Designing a minibinder against Pseudomonas RimI

A phenylalanine on a surface loop is the landmark of this site on the target, the ribosomal protein S18 acetylase RimI from Pseudomonas. The binder has 68 residues and faces the site with two helices and an N-terminal loop. Every structure and outcome described here is a computed prediction, plausible but untested by experiment.

Target sequence: MRAPLLRIRPAFVTDLAAICRLAEQLAEQHHRQAPATFAAPSGGWRDQDYWAAQLEPDDGVMFVGEARGELVGFVTARLSDTRSISFLQPLVLCRIGTLVVAANHRRLGVGARLLEAVEAWARDNDVDELRLEVMEFNEDAQAFYARQDFQGQSRILAKALR

Starting binder: GFRNLSKEEQAEVKQITRDVKRTLRILLKEYLKAAANGGQAELAKRIWALQKSIEQAYLDLLEVVAAA

The landmark is target F12, followed by V13 and T14, and the site also includes the acidic E56, D58 and D124. Each step edits the template, meaning the best design so far.

Step 1 changes L to R at position 24, in the binder's first helix, where leucine rests against target F12. Compared with the template, the predicted result is far worse. The model finds no reliable placement for this binder, perhaps because a long, charged side chain is hard to accommodate beside the aromatic ring. Leucine stays.

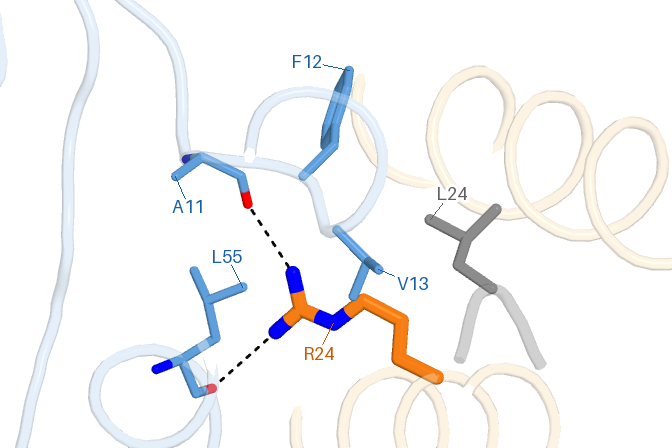
L to R at position 24, with the old side chain gray, the new one orange, and target A11, F12, V13 and L55 blue. Only one of the repeated predictions is pictured each time, with dashes for its possible hydrogen bonds; the discussion ignores those that don't recur across predictions.

Step 2 makes two edits in the second helix, K to D at position 52 and L to A at position 59. The lysine hydrogen-bonds to target T14, and the leucine lies against target R9 and F12. Modeling suggests that the pair greatly loosens binding. No dependable complex emerges. Both shorter side chains may fall short of their partners, but their effects cannot be separated, and neither is kept.

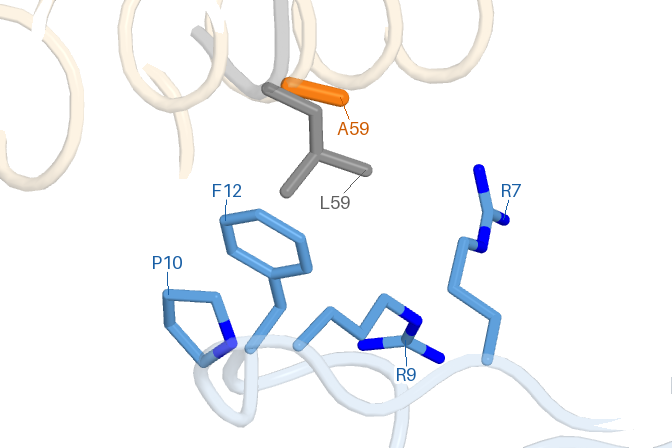
L to A at position 59, overlaid on the earlier design's pose, with target R7, R9, P10 and F12.

Step 3 changes K to E at position 14, a first-helix residue with no lasting contact with the target. Should the binder carry this edit, its affinity is expected to hold about steady. The glutamate finds no regular partner either, which probably explains why reversing the charge matters so little. The template is unchanged.

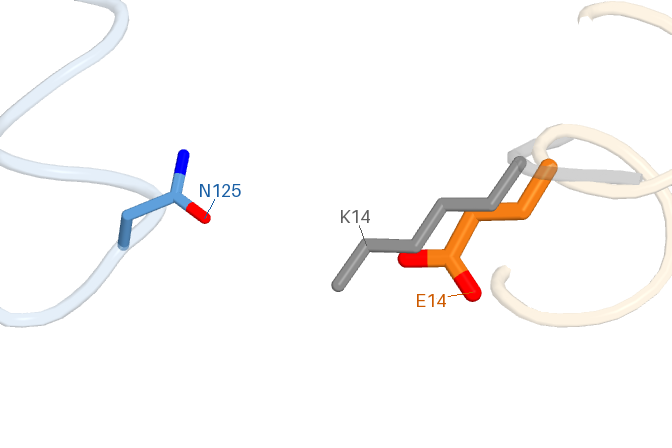
K to E at position 14, with target N125.

Step 4 changes L to Q at position 24, replacing the leucine that touches target F12. Once glutamine is introduced, the predicted interaction strengthens, and this design becomes the template. Glutamine lies against both F12 and V13 of the target. Nearby, binder R18 now meets target D58, and binder K21 hydrogen-bonds to the backbone of target P57 and G60. A neutral, flexible, polar side chain may let the helix settle differently, so that part of the benefit arises away from the edit itself.

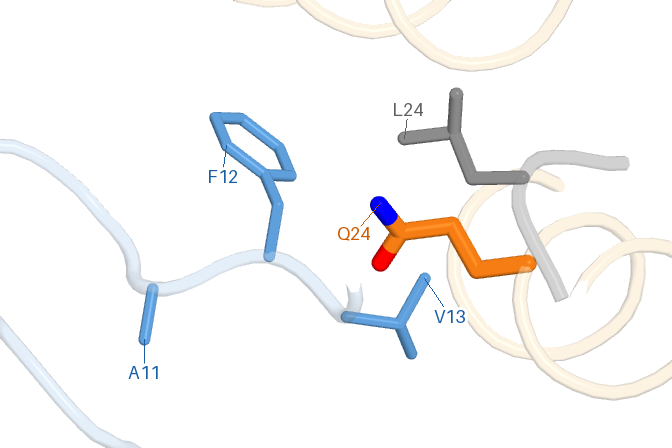
L to Q at position 24, with target A11, F12 and V13.

Step 5 combines Q to T at position 24 with R to E at position 25. The glutamine contacts target F12 and V13, while the arginine only grazes target E56. Set against the template, this variant is computed to be far worse. Threonine scarcely reaches V13, the new glutamate sits near the negative E56, and binder K21 loses its bond to target G60. Charge repulsion and lost packing could both contribute. Both edits are dropped.

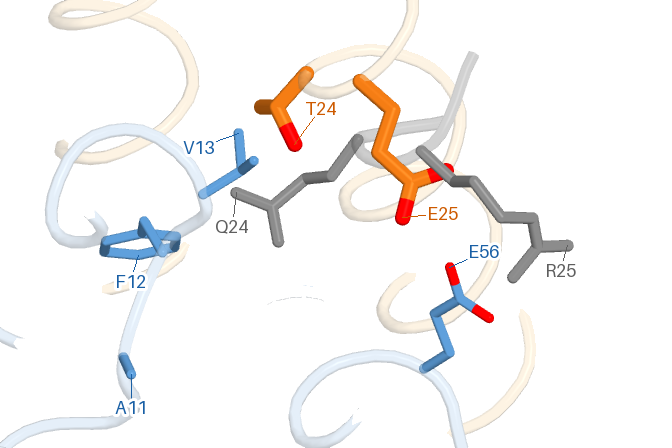
Q to T at position 24 and R to E at position 25, with target A11, F12, V13 and E56.

Step 6 changes E to D at position 55, in the second helix. This glutamate lies against target F12 and T14 and hydrogen-bonds to the threonine. The model indicates much looser binding than with the template, and it cannot place the binder with confidence. Aspartate keeps the charge but is one methylene shorter, so reach seems to matter here. Glutamate stays.

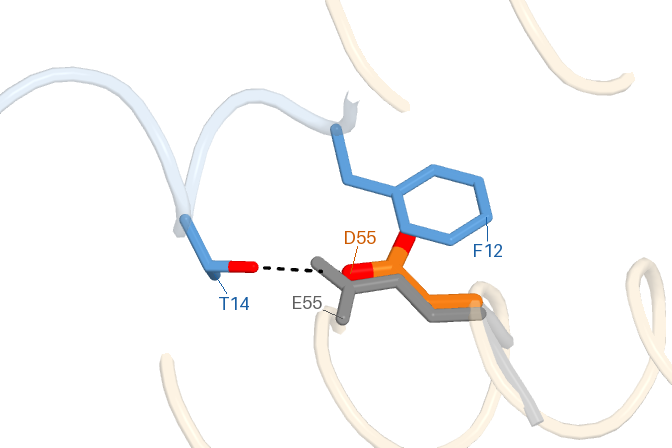
E to D at position 55, with target F12 and T14.

Step 7 changes E to L at position 55, replacing the same partner of target F12 and T14. With leucine there, affinity is predicted to fall steeply. Again there is no trustworthy arrangement to inspect. Leucine offers a nonpolar surface, but its side chain cannot hydrogen-bond. Taken with the aspartate result, this suggests that the position needs both length and a polar tip. The template stands.

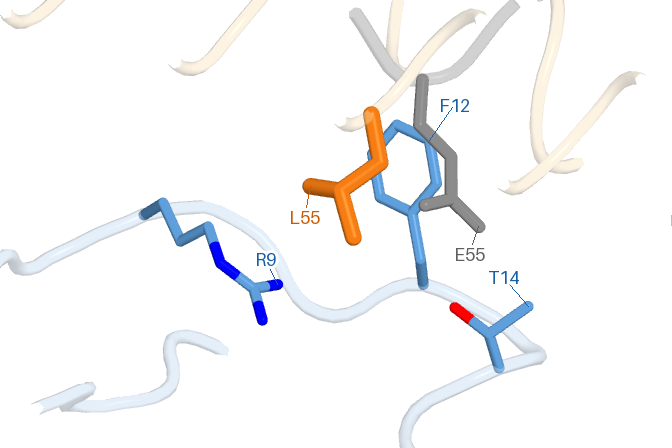
E to L at position 55, with target R9, F12 and T14.

Step 8 makes two edits in the first helix, V to F at position 20 and L to W at position 28. The valine has no consistent target contact, and the leucine touches target V13. Once both are introduced, the modeled interaction strengthens greatly, and the pair joins the template. Binder F20 reaches target F12, while binder W28 spans target V13 and L16. Binder Q24 gives up its contact with F12, and binder Q51 its contact with target T14. The larger rings plausibly cover more of the nonpolar patch, though this step cannot divide the credit between them.

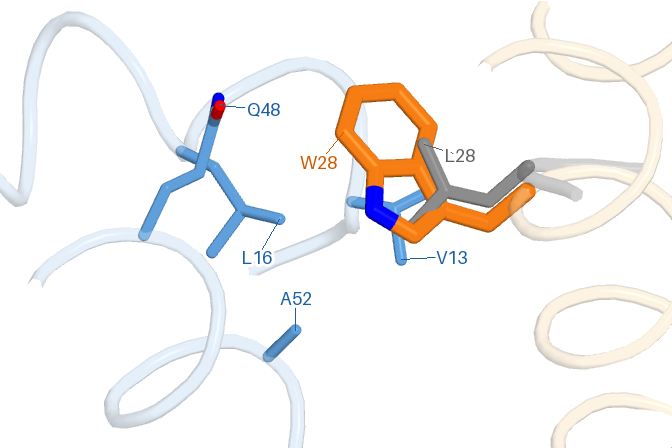
L to W at position 28, with target V13, L16, Q48 and A52.

Step 9 changes Q to I at position 24. In the current template, this glutamine touches target V13 and hydrogen-bonds to its backbone. The prediction for isoleucine, relative to the template, is far worse. It still touches V13 but cannot make the hydrogen bond. Binder K21 loses its bond to target G60 and binder Q51 leaves V13, although binder R3 gains a bond to the backbone of target R123. The amide probably helps position the helix in a way that a branched hydrocarbon cannot. Glutamine is retained.

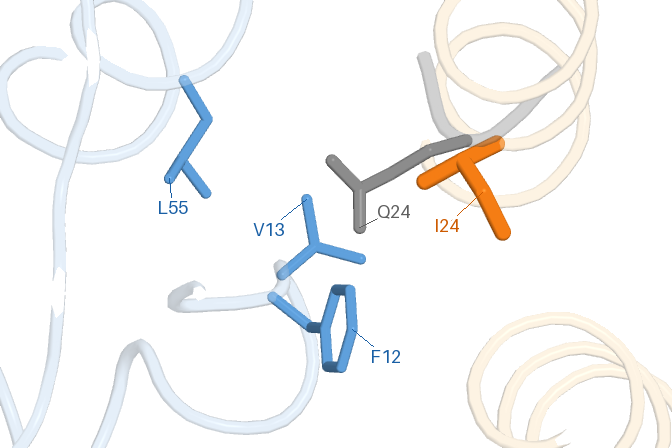
Q to I at position 24, with target F12, V13 and L55.

Step 10 changes R to K at position 3, in the binder's N-terminal loop, where arginine brushes target R123 and D124. The modeled complex suggests essentially unchanged binding. Lysine settles against D124 and forms a salt bridge with target D126. An exposed ion pair competes with water, which may be why this one brings no clear gain. The template keeps arginine.

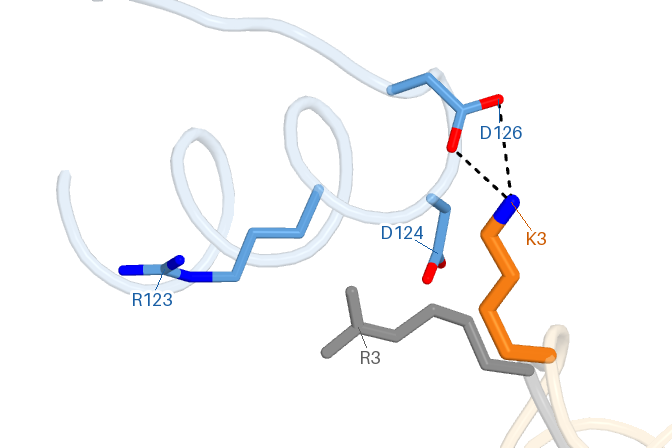
R to K at position 3, with target R123, D124 and D126.

Step 11 changes K to Q at position 21, the first-helix lysine that hydrogen-bonds to the backbone of target P57 and G60. Should the binder carry glutamine here, its computed affinity drops sharply. Glutamine only skims target L55 and E56. Binder R18 loses target D58 and binder Q24 loses its hold on target V13, while new contacts, including a salt bridge from binder R25 to E56, do not compensate. Lysine's charged tip suits backbone carbonyl oxygens and likely pins this helix to the target loop. The edit is set aside.

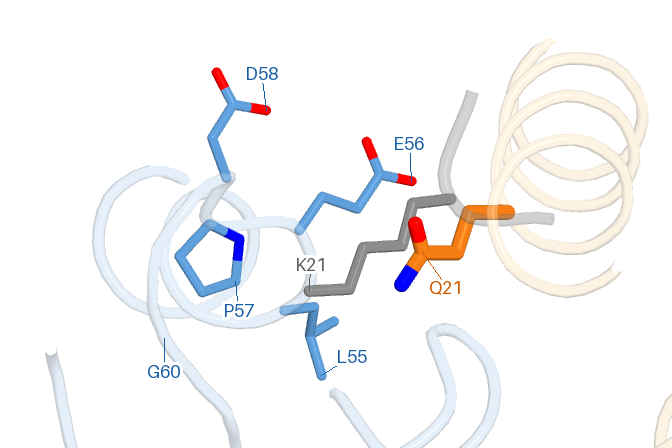
K to Q at position 21, with target L55, E56, P57, D58 and G60.

Step 12 changes F to Y at position 2, a loop residue whose ring leans on target D124. Once the hydroxyl is added, the predicted interaction weakens greatly. Tyrosine still touches D124, yet binder R18 loses target D58, and binder K21 and Q24 lose their bonds to target G60 and V13, respectively. The local contacts do not explain so large an effect. Phenylalanine stays.

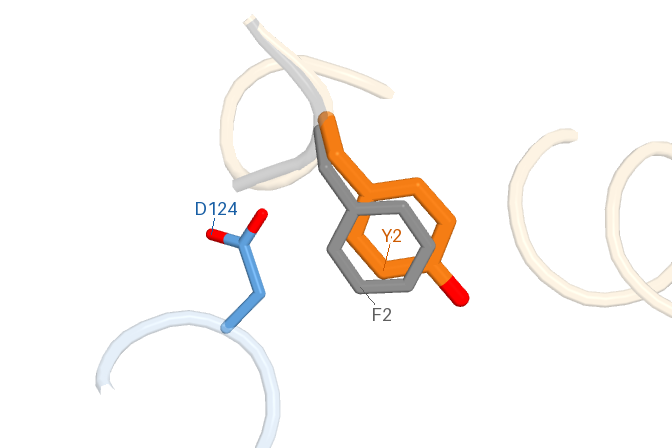
F to Y at position 2, with target D124.

Step 13 pairs F to R at position 2 with Q to Y at position 51. The phenylalanine contacts target D124, and the glutamine, in the second helix, contacts target V13. Against the template, the pair is predicted to be far worse. Arginine forms a salt bridge with D124 and bonds to the backbone of target A120, tyrosine covers target V13 and T14, and binder K7 and Q10 also gain contacts. However, binder K21, R25 and W28 lose target G60, E56 and L16, respectively. The new contacts may come at the cost of more valuable ones along the first helix. Neither edit is kept.

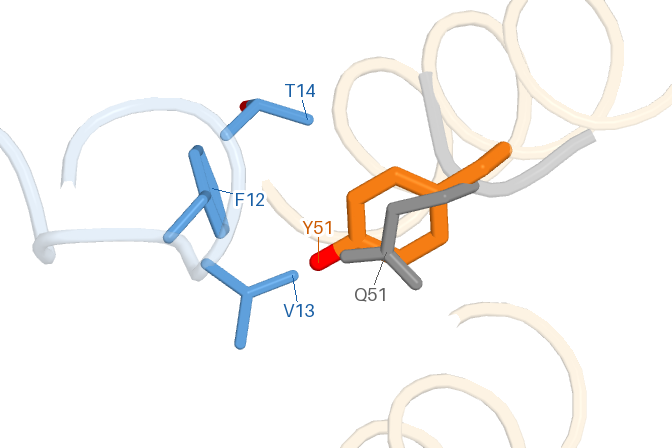
Q to Y at position 51, with target F12, V13 and T14.

Step 14 combines R to H at position 25 with W to L at position 28. The arginine rests on target E56, and the tryptophan on target V13 and L16. According to the model, binding is about the same, so the template remains. Histidine bonds to the backbone of target A52 and touches target L55 and E56, while leucine reaches both V13 and L16. Tryptophan thus seems dispensable in this setting. That hints at a role for binder F20 in step 8, although histidine could be offsetting a loss here.

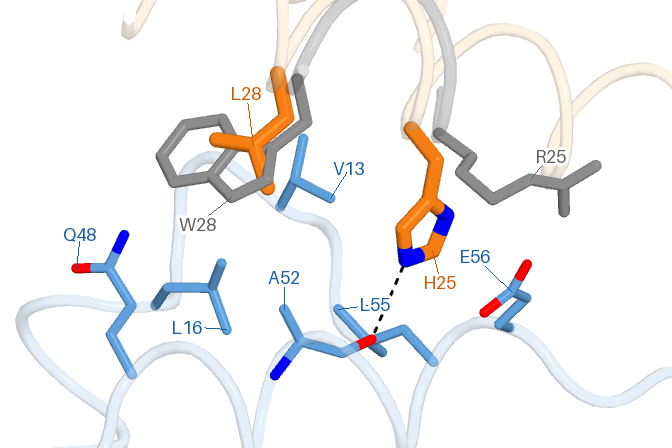
R to H at position 25 and W to L at position 28, with target V13, L16, Q48, A52, L55 and E56.

Step 15 changes Q to A at position 24 and E to L at position 55. The glutamine bonds to the backbone of target V13, and the glutamate touches target F12 and bonds to T14. If the binder carries both edits, its expected affinity falls a long way. The model gives no credible docking. Each helix loses a hydrogen-bonding group, but the leucine edit is already damaging alone in step 7, so this says little about alanine. Both are discarded.

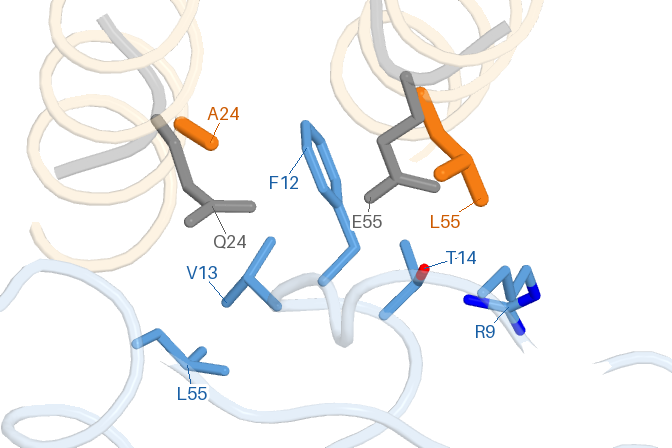
Q to A at position 24 and E to L at position 55, with target R9, F12, V13, T14 and L55.

Step 16 changes K to I at position 21 and Q to N at position 24. Both old residues bond to the target backbone, lysine at P57 and G60 and glutamine at V13. Once the edits are made, the computed interaction becomes much weaker. Isoleucine makes only glancing contact with target L55, asparagine hardly reaches target F12 and V13, and binder F2 leaves target D124. Isoleucine lacks a side-chain donor and asparagine's amide may fall short, so either could contribute. The template is unchanged.

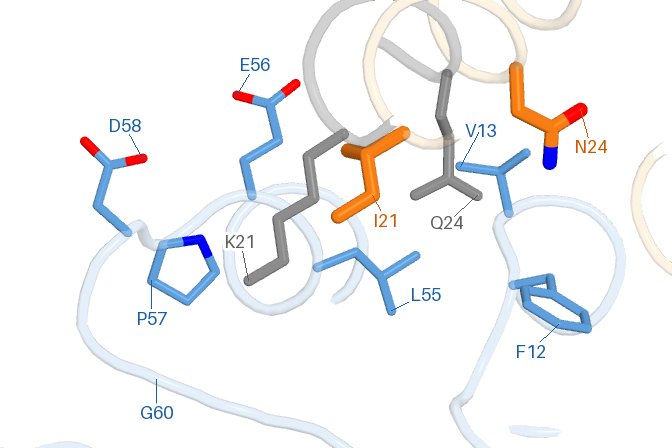
K to I at position 21 and Q to N at position 24, with target F12, V13, L55, E56, P57, D58 and G60.

The best design overall is the template from step 8, carrying V to F at position 20, L to Q at position 24 and L to W at position 28. It is predicted to bind far better than the starting binder, and its interface is modeled with confidence.

Final binder: GFRNLSKEEQAEVKQITRDFKRTQRILWKEYLKAAANGGQAELAKRIWALQKSIEQAYLDLLEVVAAA

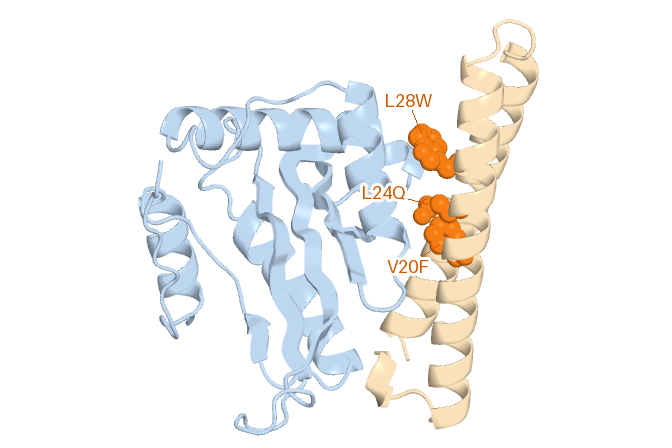
The whole final complex, with the target pale blue, the binder pale orange, and side chains that differ from the start as orange spheres.

The predictions favor a binder that surrounds the target's nonpolar patch with aromatic and aliphatic side chains. Binder F20, Y58 and L59 gather around target F12, L62 meets target P10, and W48 meets target T14, though none of these is tested alone. Position 28 covers target V13 and L16 with tryptophan, or with leucine when histidine occupies position 25.

They also favor three long polar side chains on the binder: lysine at 21 for the backbone of target P57 and G60, glutamine at 24 for the backbone of target V13, and glutamate at 55 for target T14. Position 2 does best as phenylalanine, whereas lysine at 3 and glutamate at 14 are tolerated. The model argues against shortening those three polar side chains or making them nonpolar, against arginine at 24, and probably against a negative charge facing target E56. Extra contacts at the rim bring no predicted benefit when the first helix loses hydrogen bonds to the target backbone.